# Minibinder variants against a C-type lysozyme inhibitor domain

How does a small protein hold on to a surface made largely of loops, where aromatic and aliphatic side chains lie among positive charges and exposed backbone? Covering the greasy groups releases water, but any polar group buried along with them needs a new partner. That is the problem posed by this site on a C-type lysozyme inhibitor domain-containing protein from Alphaproteobacteria.

Target sequence: MAPLALSACASTQTVLSRPATEVYRTDLSVNKVAFCLANKNNVAVLDQDDGAKIVLLKNGYRAVSKAFTIYPDGRGSRVEVRDGFKTLGGIWKQCVLPARGA

Starting minibinder, 91 residues: SNIIVPDVQYTDDYIVIQVEYIENGKKKYAIIAIPKKSVGSDGSFILNPKDEGMHIFNEDDEDYNDNPELPPPKSKKEIELAKLALRAYLQ

The two are predicted to dock like this:
């Protein structure tokens, strides 16, 4: 049996070290984006020394499904999204896209 | 059937595997949580439906994003998919 990448595919560190899957820019401040993502998913925000914030979405088995790194970008934010798992959509997009009439 | 494993994560107690497959012409994903204790040292495994989690979604499910605890597999077909996913990943 070949050495499996089981341990390399787990954990916060593994997902955060991946290339960004998607990048979004928004006029919302870093705090507003981070709060939106954290509040919709009942998770904590991790503060970074450079003013960035990190939000982790985990499933009930502690695997990271998505990680968000939120950087200041003028008055708004640049949001790097890193997939732990592929998804077909997500309510998190409401936090990084312009508001929609619905 | 063709099963692809696009992602896997190893947590403290689980191997959490994503599989991709085609069913009735539609792409589907399943996320399967398999307890490490269910995998023997020789790579064999015994699935315990009470301990395993599974969630199946298809390509047009735009609202799948909260990643709740995965429900246990409920059918023989789902259990067989979990077995195939683990075997494909471990090879």
């Amino acid at each position: 049996m070949a050495p499996l990448a089981l341990s390399a595919c787990a954990s916060t560190q593994t997902v955060l070290s991946r290339p960004a899957t998607e990048v979004y820019r928004t006029d919302l401040s870093v705090n507003k984006v981070a709060f939106c993502l954290a509040n919709k998913n009942n998770v904590a925000v991790l503060d970074q020394d450079d003013g960035a914030k990190i939000v982790l979405l985990k499933n009930g088995y502690r695997a990271v499904s998505k990680a968000f790194t939120i950087y200041p970008d003028g008055r708004g934010s640049r949001v790097e999204v890193r997939d732990g798992f592929k998804t077909l959509g997500g309510i998190w997009k409401q936090c990084v896209l312009p508001a929609r009439g619905a | 059937s063709n099963i692809i494993v696009p992602d896997v994560q190893y947590t403290d107690d689980y191997i959490v595997i994503q599989v991709e497959y085609i069913e009735n012409g539609k792409k589907k994903y399943a996320i399967i949580a398999i307890p490490k204790k269910s995998v023997g040292s020789d790579g064999s495994f015994i699935l315990n439906p009470k301990d395993e989690g599974m969630h199946i979604f298809n390509e047009d499910d735009e609202d799948y994003n909260d990643n709740p605890e995965l429900p246990p597999p409920k059918s023989k077909k789902e259990i067989e998919l979990a077995k195939l996913a683990l075997r494909a990943y471990l090879q």

All structures and effects described here come from computation, not from experiment. Each variant is made from, and compared with, the best design so far, called the template.

## V8H

Binder Val8, in the first strand, only grazes target Arg18. What does a larger, more polar histidine do here?

Result: The variant ranks about level with the template and is not kept. His8 brushes target Phe85 instead, so the position seems too peripheral for either side chain to matter much.

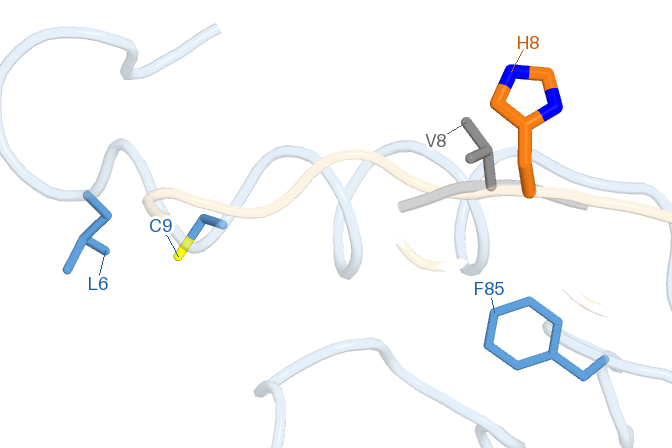
V8H near target Leu6, Cys9 and Phe85, with the old side chain gray, the new one orange and target residues blue. The close-ups each come from a single predicted structure, whose polar contacts are dashed; some don't hold up in repeat predictions, and the text doesn't count them.

## Q9G

Binder Gln9, in the first strand, lies against target Ala63, Val64 and Phe85 and hydrogen-bonds to the Val64 backbone. What happens without its side chain?

Result: The variant ranks lower and is set aside. It cannot be placed reliably on the target. Glycine presumably gives up both the packing and the hydrogen bond, and may also loosen the strand.

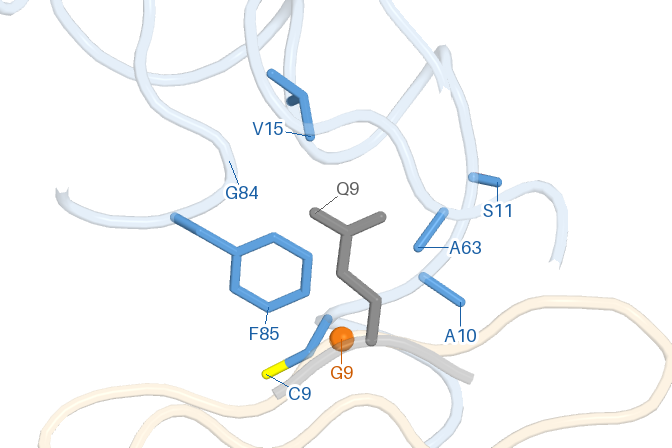
Q9G laid onto the template's pose, near target Ala63, Gly84 and Phe85.

## Y10K+A33T

Binder Tyr10, in the first strand, skims target Cys9, Ala10 and Ser11, while binder Ala33, in the third, rests on target Tyr61. How do lysine and threonine compare?

Result: The ranking hardly moves, and the template stays. Lys10 skims target Ser11, and Thr33 still meets Tyr61. The ring of Tyr10 appears to add little, and position 33 seems to have room for a modestly larger residue.

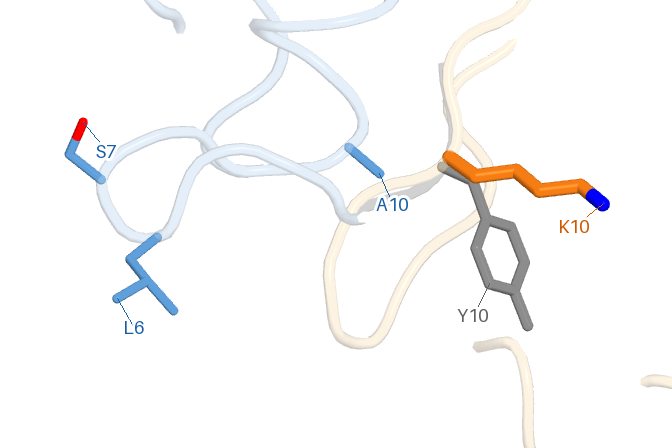
Y10K beside target Leu6, Ser7 and Ala10.

## D7A+Y10E

In the binder's first strand, Asp7 forms a salt bridge with target Arg18 and touches target Gly84 and Phe85, while Tyr10 makes only glancing contact. What follows when one loses a negative charge and the other gains it?

Result: This pair ranks higher and becomes the template. Ala7 keeps the contact with target Phe85, Glu10 has no lasting partner, and binder Tyr29 leaves target Leu88. A methyl group may suit the neighboring phenyl ring better than a carboxylate does, though neither replacement can be credited alone.

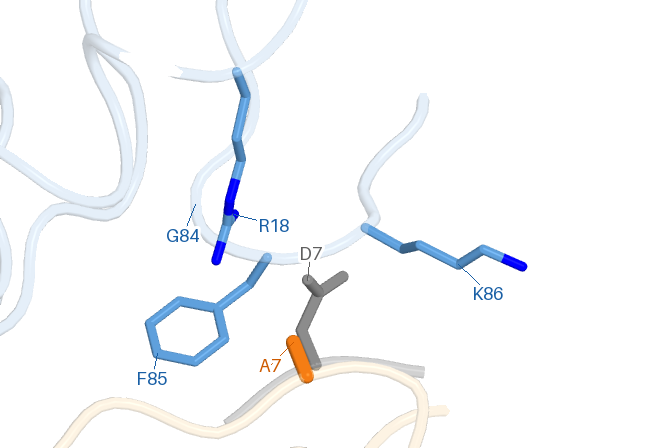
D7A with target Arg18, Gly84, Phe85 and Lys86.

## Y14L+A33L

Binder Tyr14 and Ala33, in the second and third strands, both lean on target Tyr61. How does leucine fare at both positions?

Result: The variant ranks far lower and is dropped. No dependable arrangement of the complex emerges. Leu14 may be a poor substitute for a flat aromatic face, or Leu33 may crowd a space that accepts alanine and threonine.

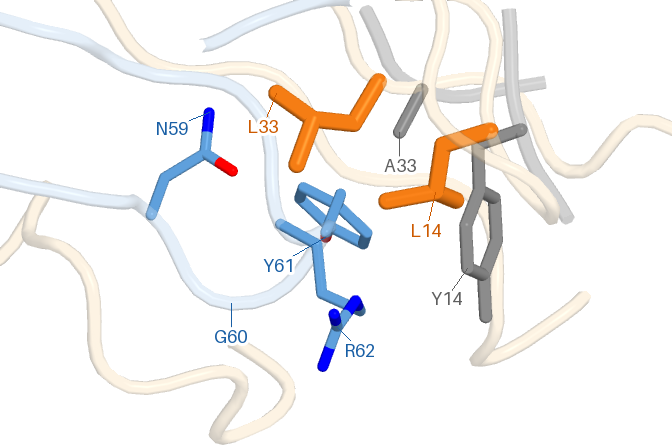
Y14L+A33L laid onto the template's pose, beside target Asn59, Gly60, Tyr61 and Arg62.

## Q9S

Binder Gln9 reaches from the first strand across target Ala63 and Phe85 to the Val64 backbone. What does a shorter polar side chain make of this position?

Result: Serine ranks far worse, so glutamine stays. The variant's placement is uncertain. Taken with the glycine variant, this suggests that reach matters: serine can form hydrogen bonds, but probably cannot span the gap or fill the space.

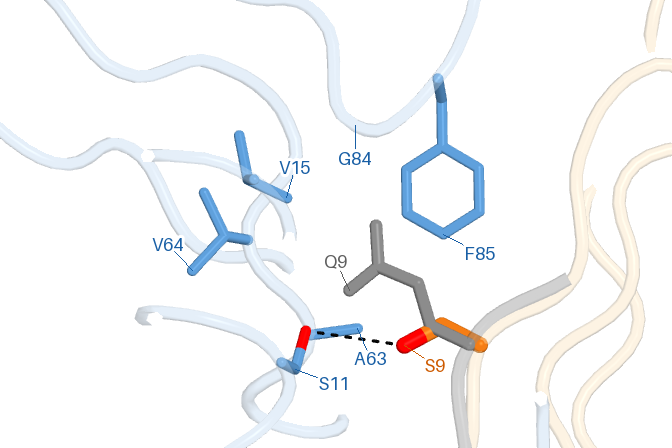
Q9S among target Ala63, Val64, Gly84 and Phe85.

## F57I+D60V

Neither binder Phe57, in the fourth strand, nor Asp60, in a loop, holds steadily to the target in this template. What comes of making both aliphatic?

Result: The rank is essentially unchanged, and neither replacement is kept. Ile57 meets target Tyr61, and Val60 grazes target Lys86, Thr87 and Leu88. Binder Glu62 also settles against target Lys66 and Trp92, hydrogen-bonding to the latter. The contacts do not explain why these additions bring no gain.

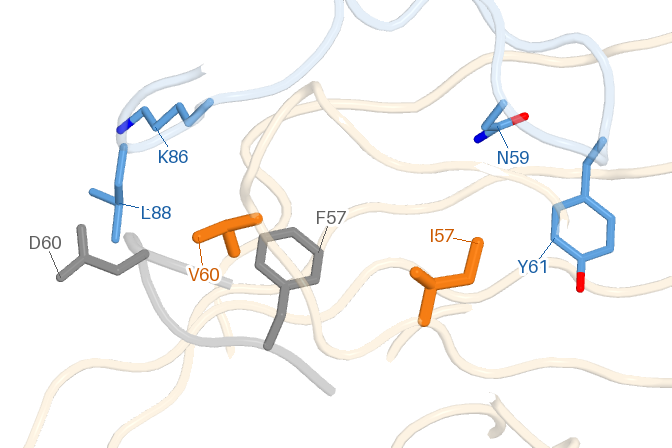
F57I+D60V with the old binder laid onto the new pose, near target Asn59, Tyr61, Lys86 and Leu88.

## Q18F+L70Q

Binder Gln18, in the second strand, touches target Phe85 and Lys86 and hydrogen-bonds to the Lys86 backbone. Binder Leu70, in a loop, covers target Tyr61. What if the polar position turns hydrophobic and the hydrophobic one polar?

Result: This combination ranks far below the template, which is retained. The model gives no trustworthy placement. Phenylalanine cannot supply the amide's hydrogen bond, and glutamine offers Tyr61 a less greasy partner, so either could be responsible.

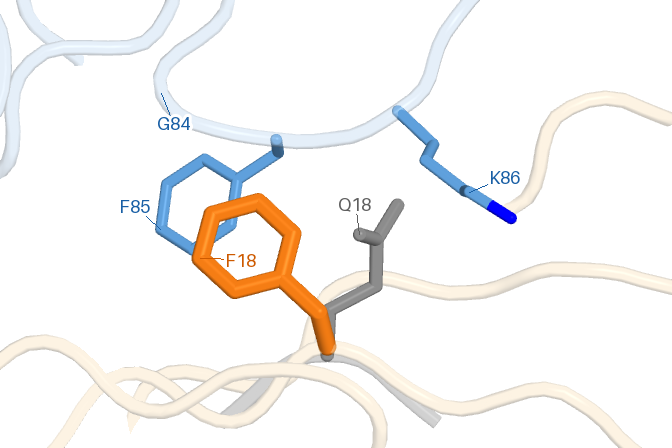
Q18F laid onto the template's pose, with target Gly84, Phe85 and Lys86.

## N58G

Binder Asn58, in the fourth strand, has no persistent contact with the target. Does replacing it with glycine matter?

Result: The variant ranks far higher and is the new template. Gly58 itself only brushes target Leu88, but its neighbor Phe57 now lies on target Thr87 and Leu88, and binder Asn67 hydrogen-bonds to the backbone of target Lys58. The benefit is probably indirect, with glycine's small size or backbone freedom letting nearby residues settle.

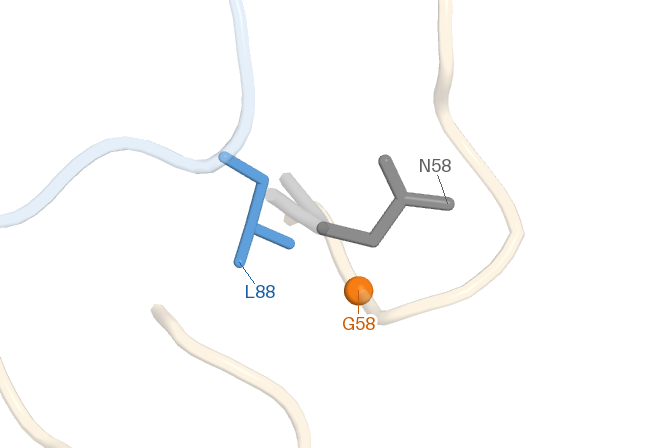
N58G next to target Leu88.

## A33M+L70E

Target Tyr61 is touched by binder Ala33 from the third strand and by the loop residue Leu70, whose backbone also hydrogen-bonds to it. How do methionine and glutamate serve around this ring?

Result: They rank far worse and are discarded. With the complex poorly defined, the cause is conjecture: methionine may be too long, or glutamate may bring charge where a nonpolar cover is preferred.

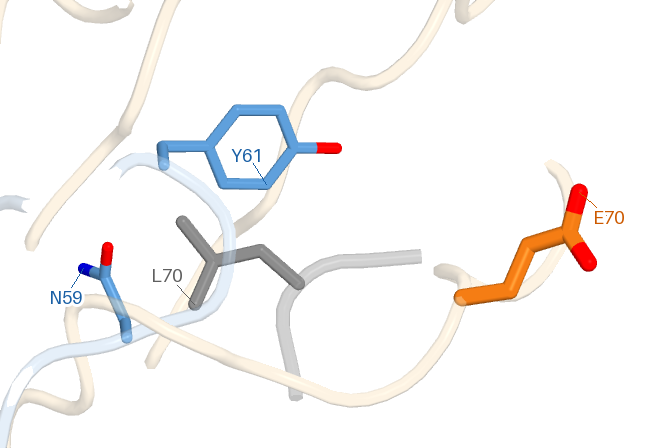
L70E laid onto the template's pose, beside target Asn59 and Tyr61.

## F57D

Binder Phe57 now extends from the fourth strand onto target Thr87 and Leu88. What is the effect of aspartate there?

Result: A far lower rank leaves the template in place. Asp57 finds no stable partner, and the binder shifts. Binder Asp13 gains a salt bridge to target Arg62, but binder Glu20 loses its bridge to target Lys86, and Asn67 loses its hydrogen bonds to the target backbone at Lys58 and Asn59. The ring's hydrophobic contact probably helps set this template's orientation.

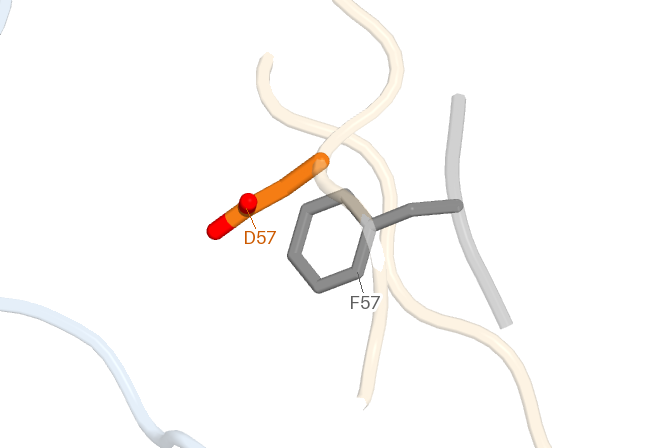
F57D with the old binder laid onto the new pose and no target residue close enough to draw.

## D66W+L70Y

In the binder's loop, Asp66 touches target Lys66 and Trp92 and hydrogen-bonds to Trp92, while Leu70 holds target Tyr61. What do large aromatic side chains do here?

Result: The pair ranks far worse and is not adopted. In a shifted complex, Trp66 merely grazes target Gly60 and Tyr70 has no regular contact. Binder Pro68 reaches Gly60, but Phe57 leaves target Thr87 and Leu88. One or both rings may be too bulky for the loop's original fit.

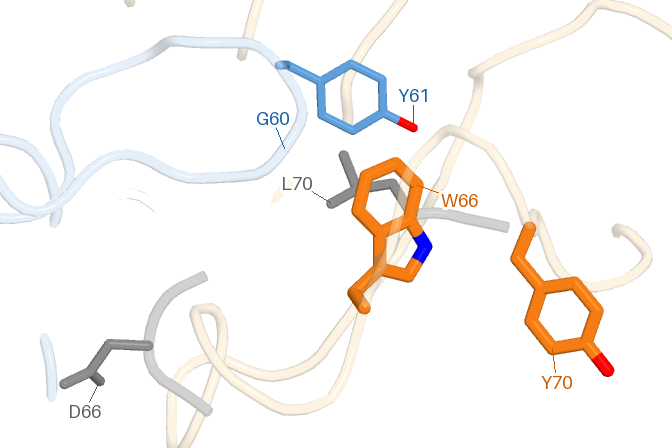
D66W+L70Y with the old binder laid onto the new pose, near target Gly60 and Tyr61.

## T11Y

Binder Thr11, in the loop after the first strand, hydrogen-bonds to the backbone of target Tyr61 and nestles against Arg62 and Ala63. How does tyrosine, which also carries a hydroxyl, compare?

Result: Tyrosine ranks far lower, and threonine remains. No reliable geometry is found. The ring probably does not fit so near the target's backbone, and would carry its hydroxyl well beyond the original partner.

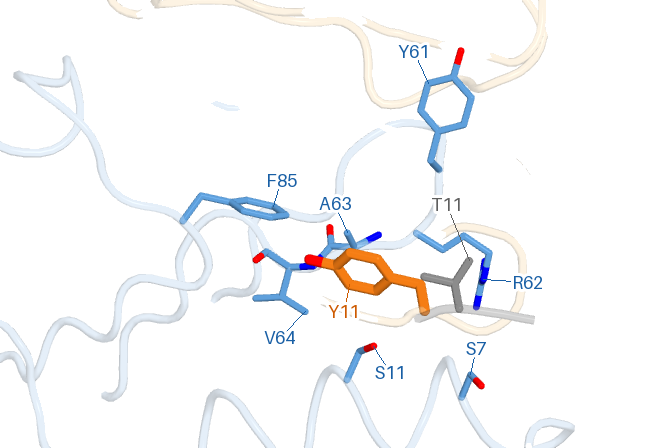
T11Y laid onto the template's pose, among target Tyr61, Arg62, Ala63 and Val64.

## Y64D+L70P

The binder loop residues Tyr64 and Leu70 rest on target Thr87 and Tyr61 respectively, and Leu70 adds a backbone hydrogen bond. What happens with aspartate and proline?

Result: The variant ranks far worse and is left behind. Neither new residue keeps hold of the target. The binder moves so that its His55 and Phe57 meet target Tyr61, with Phe57 abandoning Thr87 and Leu88. The loss of the tyrosine ring could contribute, as could proline, which restricts the backbone and lacks an amide hydrogen.

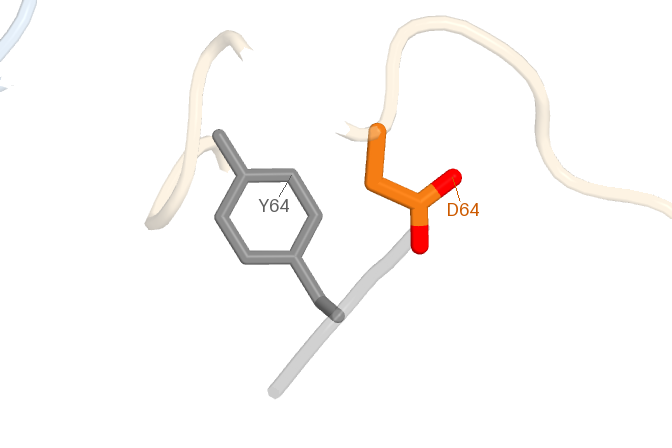
Y64D with the old binder laid onto the new pose and no target residue within drawing range.

## G53P+Y64D

Binder Gly53, in the fourth strand, lightly touches target Tyr61, and the loop residue Tyr64 lies on target Thr87. How does Y64D fare alongside a proline at position 53?

Result: This pairing ranks far lower, so the template is unchanged. Asp64 forms a salt bridge with target Lys40, but the binder is displaced, losing the Phe57 packing and the bond from Asn67 to target Lys58. Y64D is common to this variant and the previous one, yet each also adds a proline, so its share is unresolved.

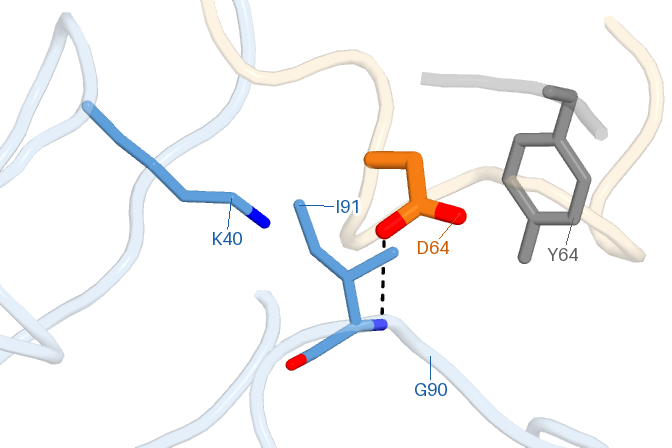
Y64D with the old binder laid onto the new pose, near target Lys40, Gly90 and Ile91.

## E10K+I31L

Binder Glu10, in the first strand, now hydrogen-bonds through its backbone to target Ser11, and binder Ile31, in the third, abuts target Phe85. What does a charge reversal do together with a change in branching?

Result: Together they rank far worse and are rejected. Both new residues preserve those contacts, but binder Glu20 loses target Lys86 and Phe57 loses target Thr87. The local contacts do not explain the drop. Since lysine was tolerated in an earlier template, altered packing around Leu31 is a plausible but unproven cause.

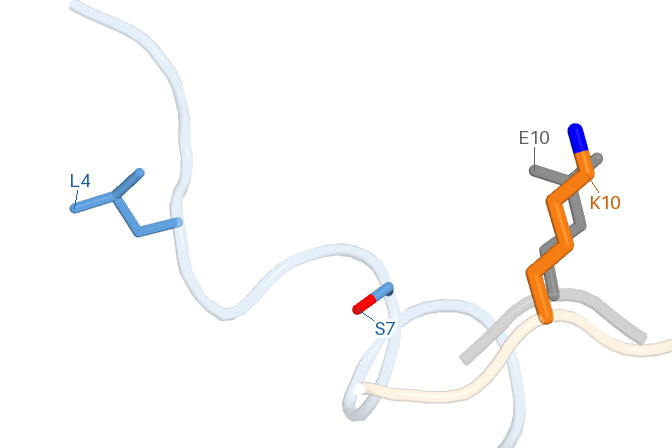
E10K beside target Leu4 and Ser7.

## T11I+F57L

The binder's loop residue Thr11 bonds to the target backbone at Tyr61, and its fourth-strand Phe57 covers target Thr87 and Leu88. How do aliphatic replacements perform?

Result: They rank far below the template and are not carried forward. Ile11 touches target Ser7, Ser11, Arg62 and Ala63 but lacks the hydrogen bond, and binder Leu57 only skims target Asn59. The binder shifts, and its Gln9 no longer rests on target Val64. The new contacts apparently cannot make up for the missing hydroxyl, the missing ring, or both.

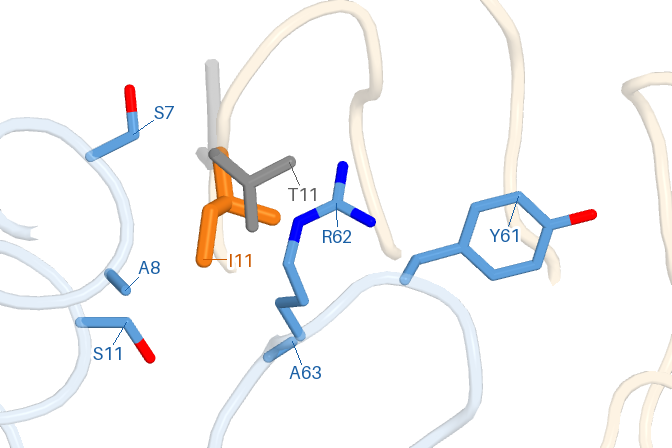
T11I among target Ser7, Ser11, Tyr61, Arg62 and Ala63.

## E10L

Binder Glu10 meets target Ser11 through the backbone of the first strand. What changes if its side chain becomes hydrophobic?

Result: Leucine ranks about the same, and glutamate stays. The backbone bond survives, while binder Asp66 gains contact with target Ile91 and Asn67 loses its bond to target Asn59. A contact made by the backbone probably explains this tolerance.

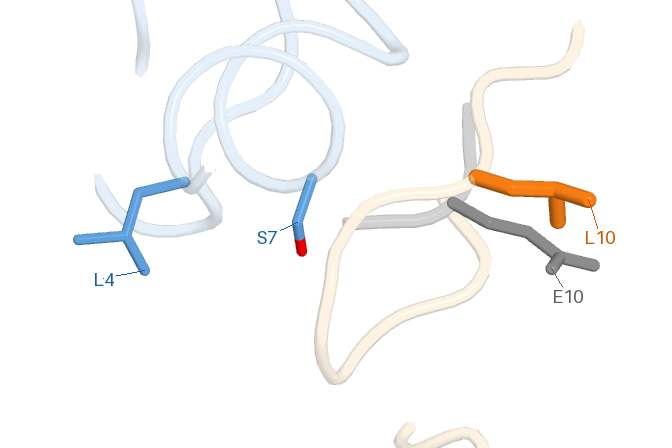
E10L near target Leu4 and Ser7.

## P6L

Binder Pro6, in the first strand, sits against target Lys86. What does leucine bring?

Result: The variant ranks better and becomes the template. Binder Leu6 only grazes Lys86, and both the salt bridge from binder Glu20 to that lysine and the bond from binder Asn67 to target Asn59 disappear. These contacts do not account for the gain; leucine may simply suit a strand better than proline.

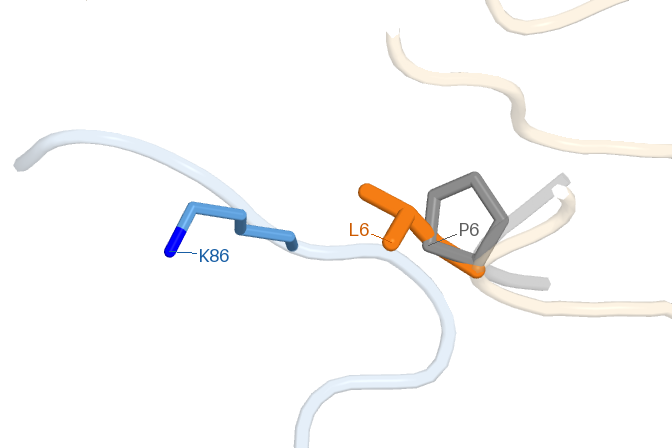
P6L beside target Lys86.

## D7A+Y10E+N58G+P6L

The best design overall carries these four replacements. It ranks far higher than the start, and its interface is predicted with confidence.

Final sequence: SNIIVLAVQETDDYIVIQVEYIENGKKKYAIIAIPKKSVGSDGSFILNPKDEGMHIFGEDDEDYNDNPELPPPKSKKEIELAKLALRAYLQ

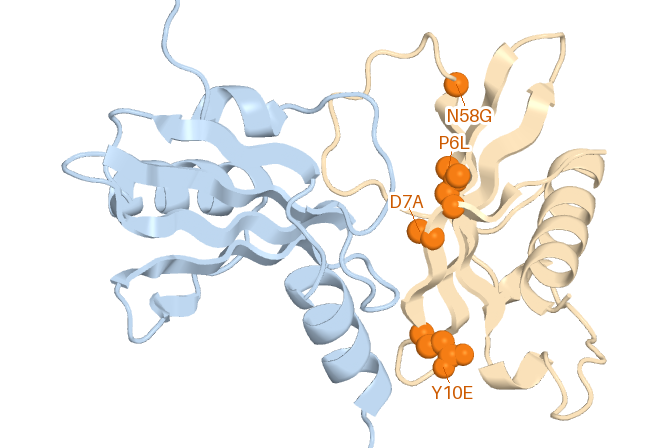
The final complex, with the target pale blue, the binder pale orange and the side chains that differ from the start as orange spheres.

## What does this target want from a binder?

The predictions favor a close fit around target Tyr61 and Phe85. Binder Tyr14, Leu70 and a small residue at 33 surround the first, while Ala7, Val16 and Ile31 lie against the second. Phenylalanine at binder position 57, with glycine beside it, extends the nonpolar contact to target Thr87 and Leu88.

They also favor polar side chains sized to reach the target's backbone: binder Gln9 to Val64 and Gly84, Thr11 to Tyr61, Gln18 to Lys86, Asp66 to Ile91 and Trp92, and Asn67 to Lys58. Single replacements support the choices at binder positions 9, 11, 57 and 58, along with leucine over proline at 6. The rest depend on paired replacements or modelled contacts. Positions 8 and 10 look comparatively permissive.

The predictions argue against shortening Gln9, enlarging Thr11 or putting aspartate at 57, and, less certainly, against bulk at 33 or replacing Leu70. Salt bridges are a poor guide here, since variants can lose one and rank higher, or gain one and rank far lower.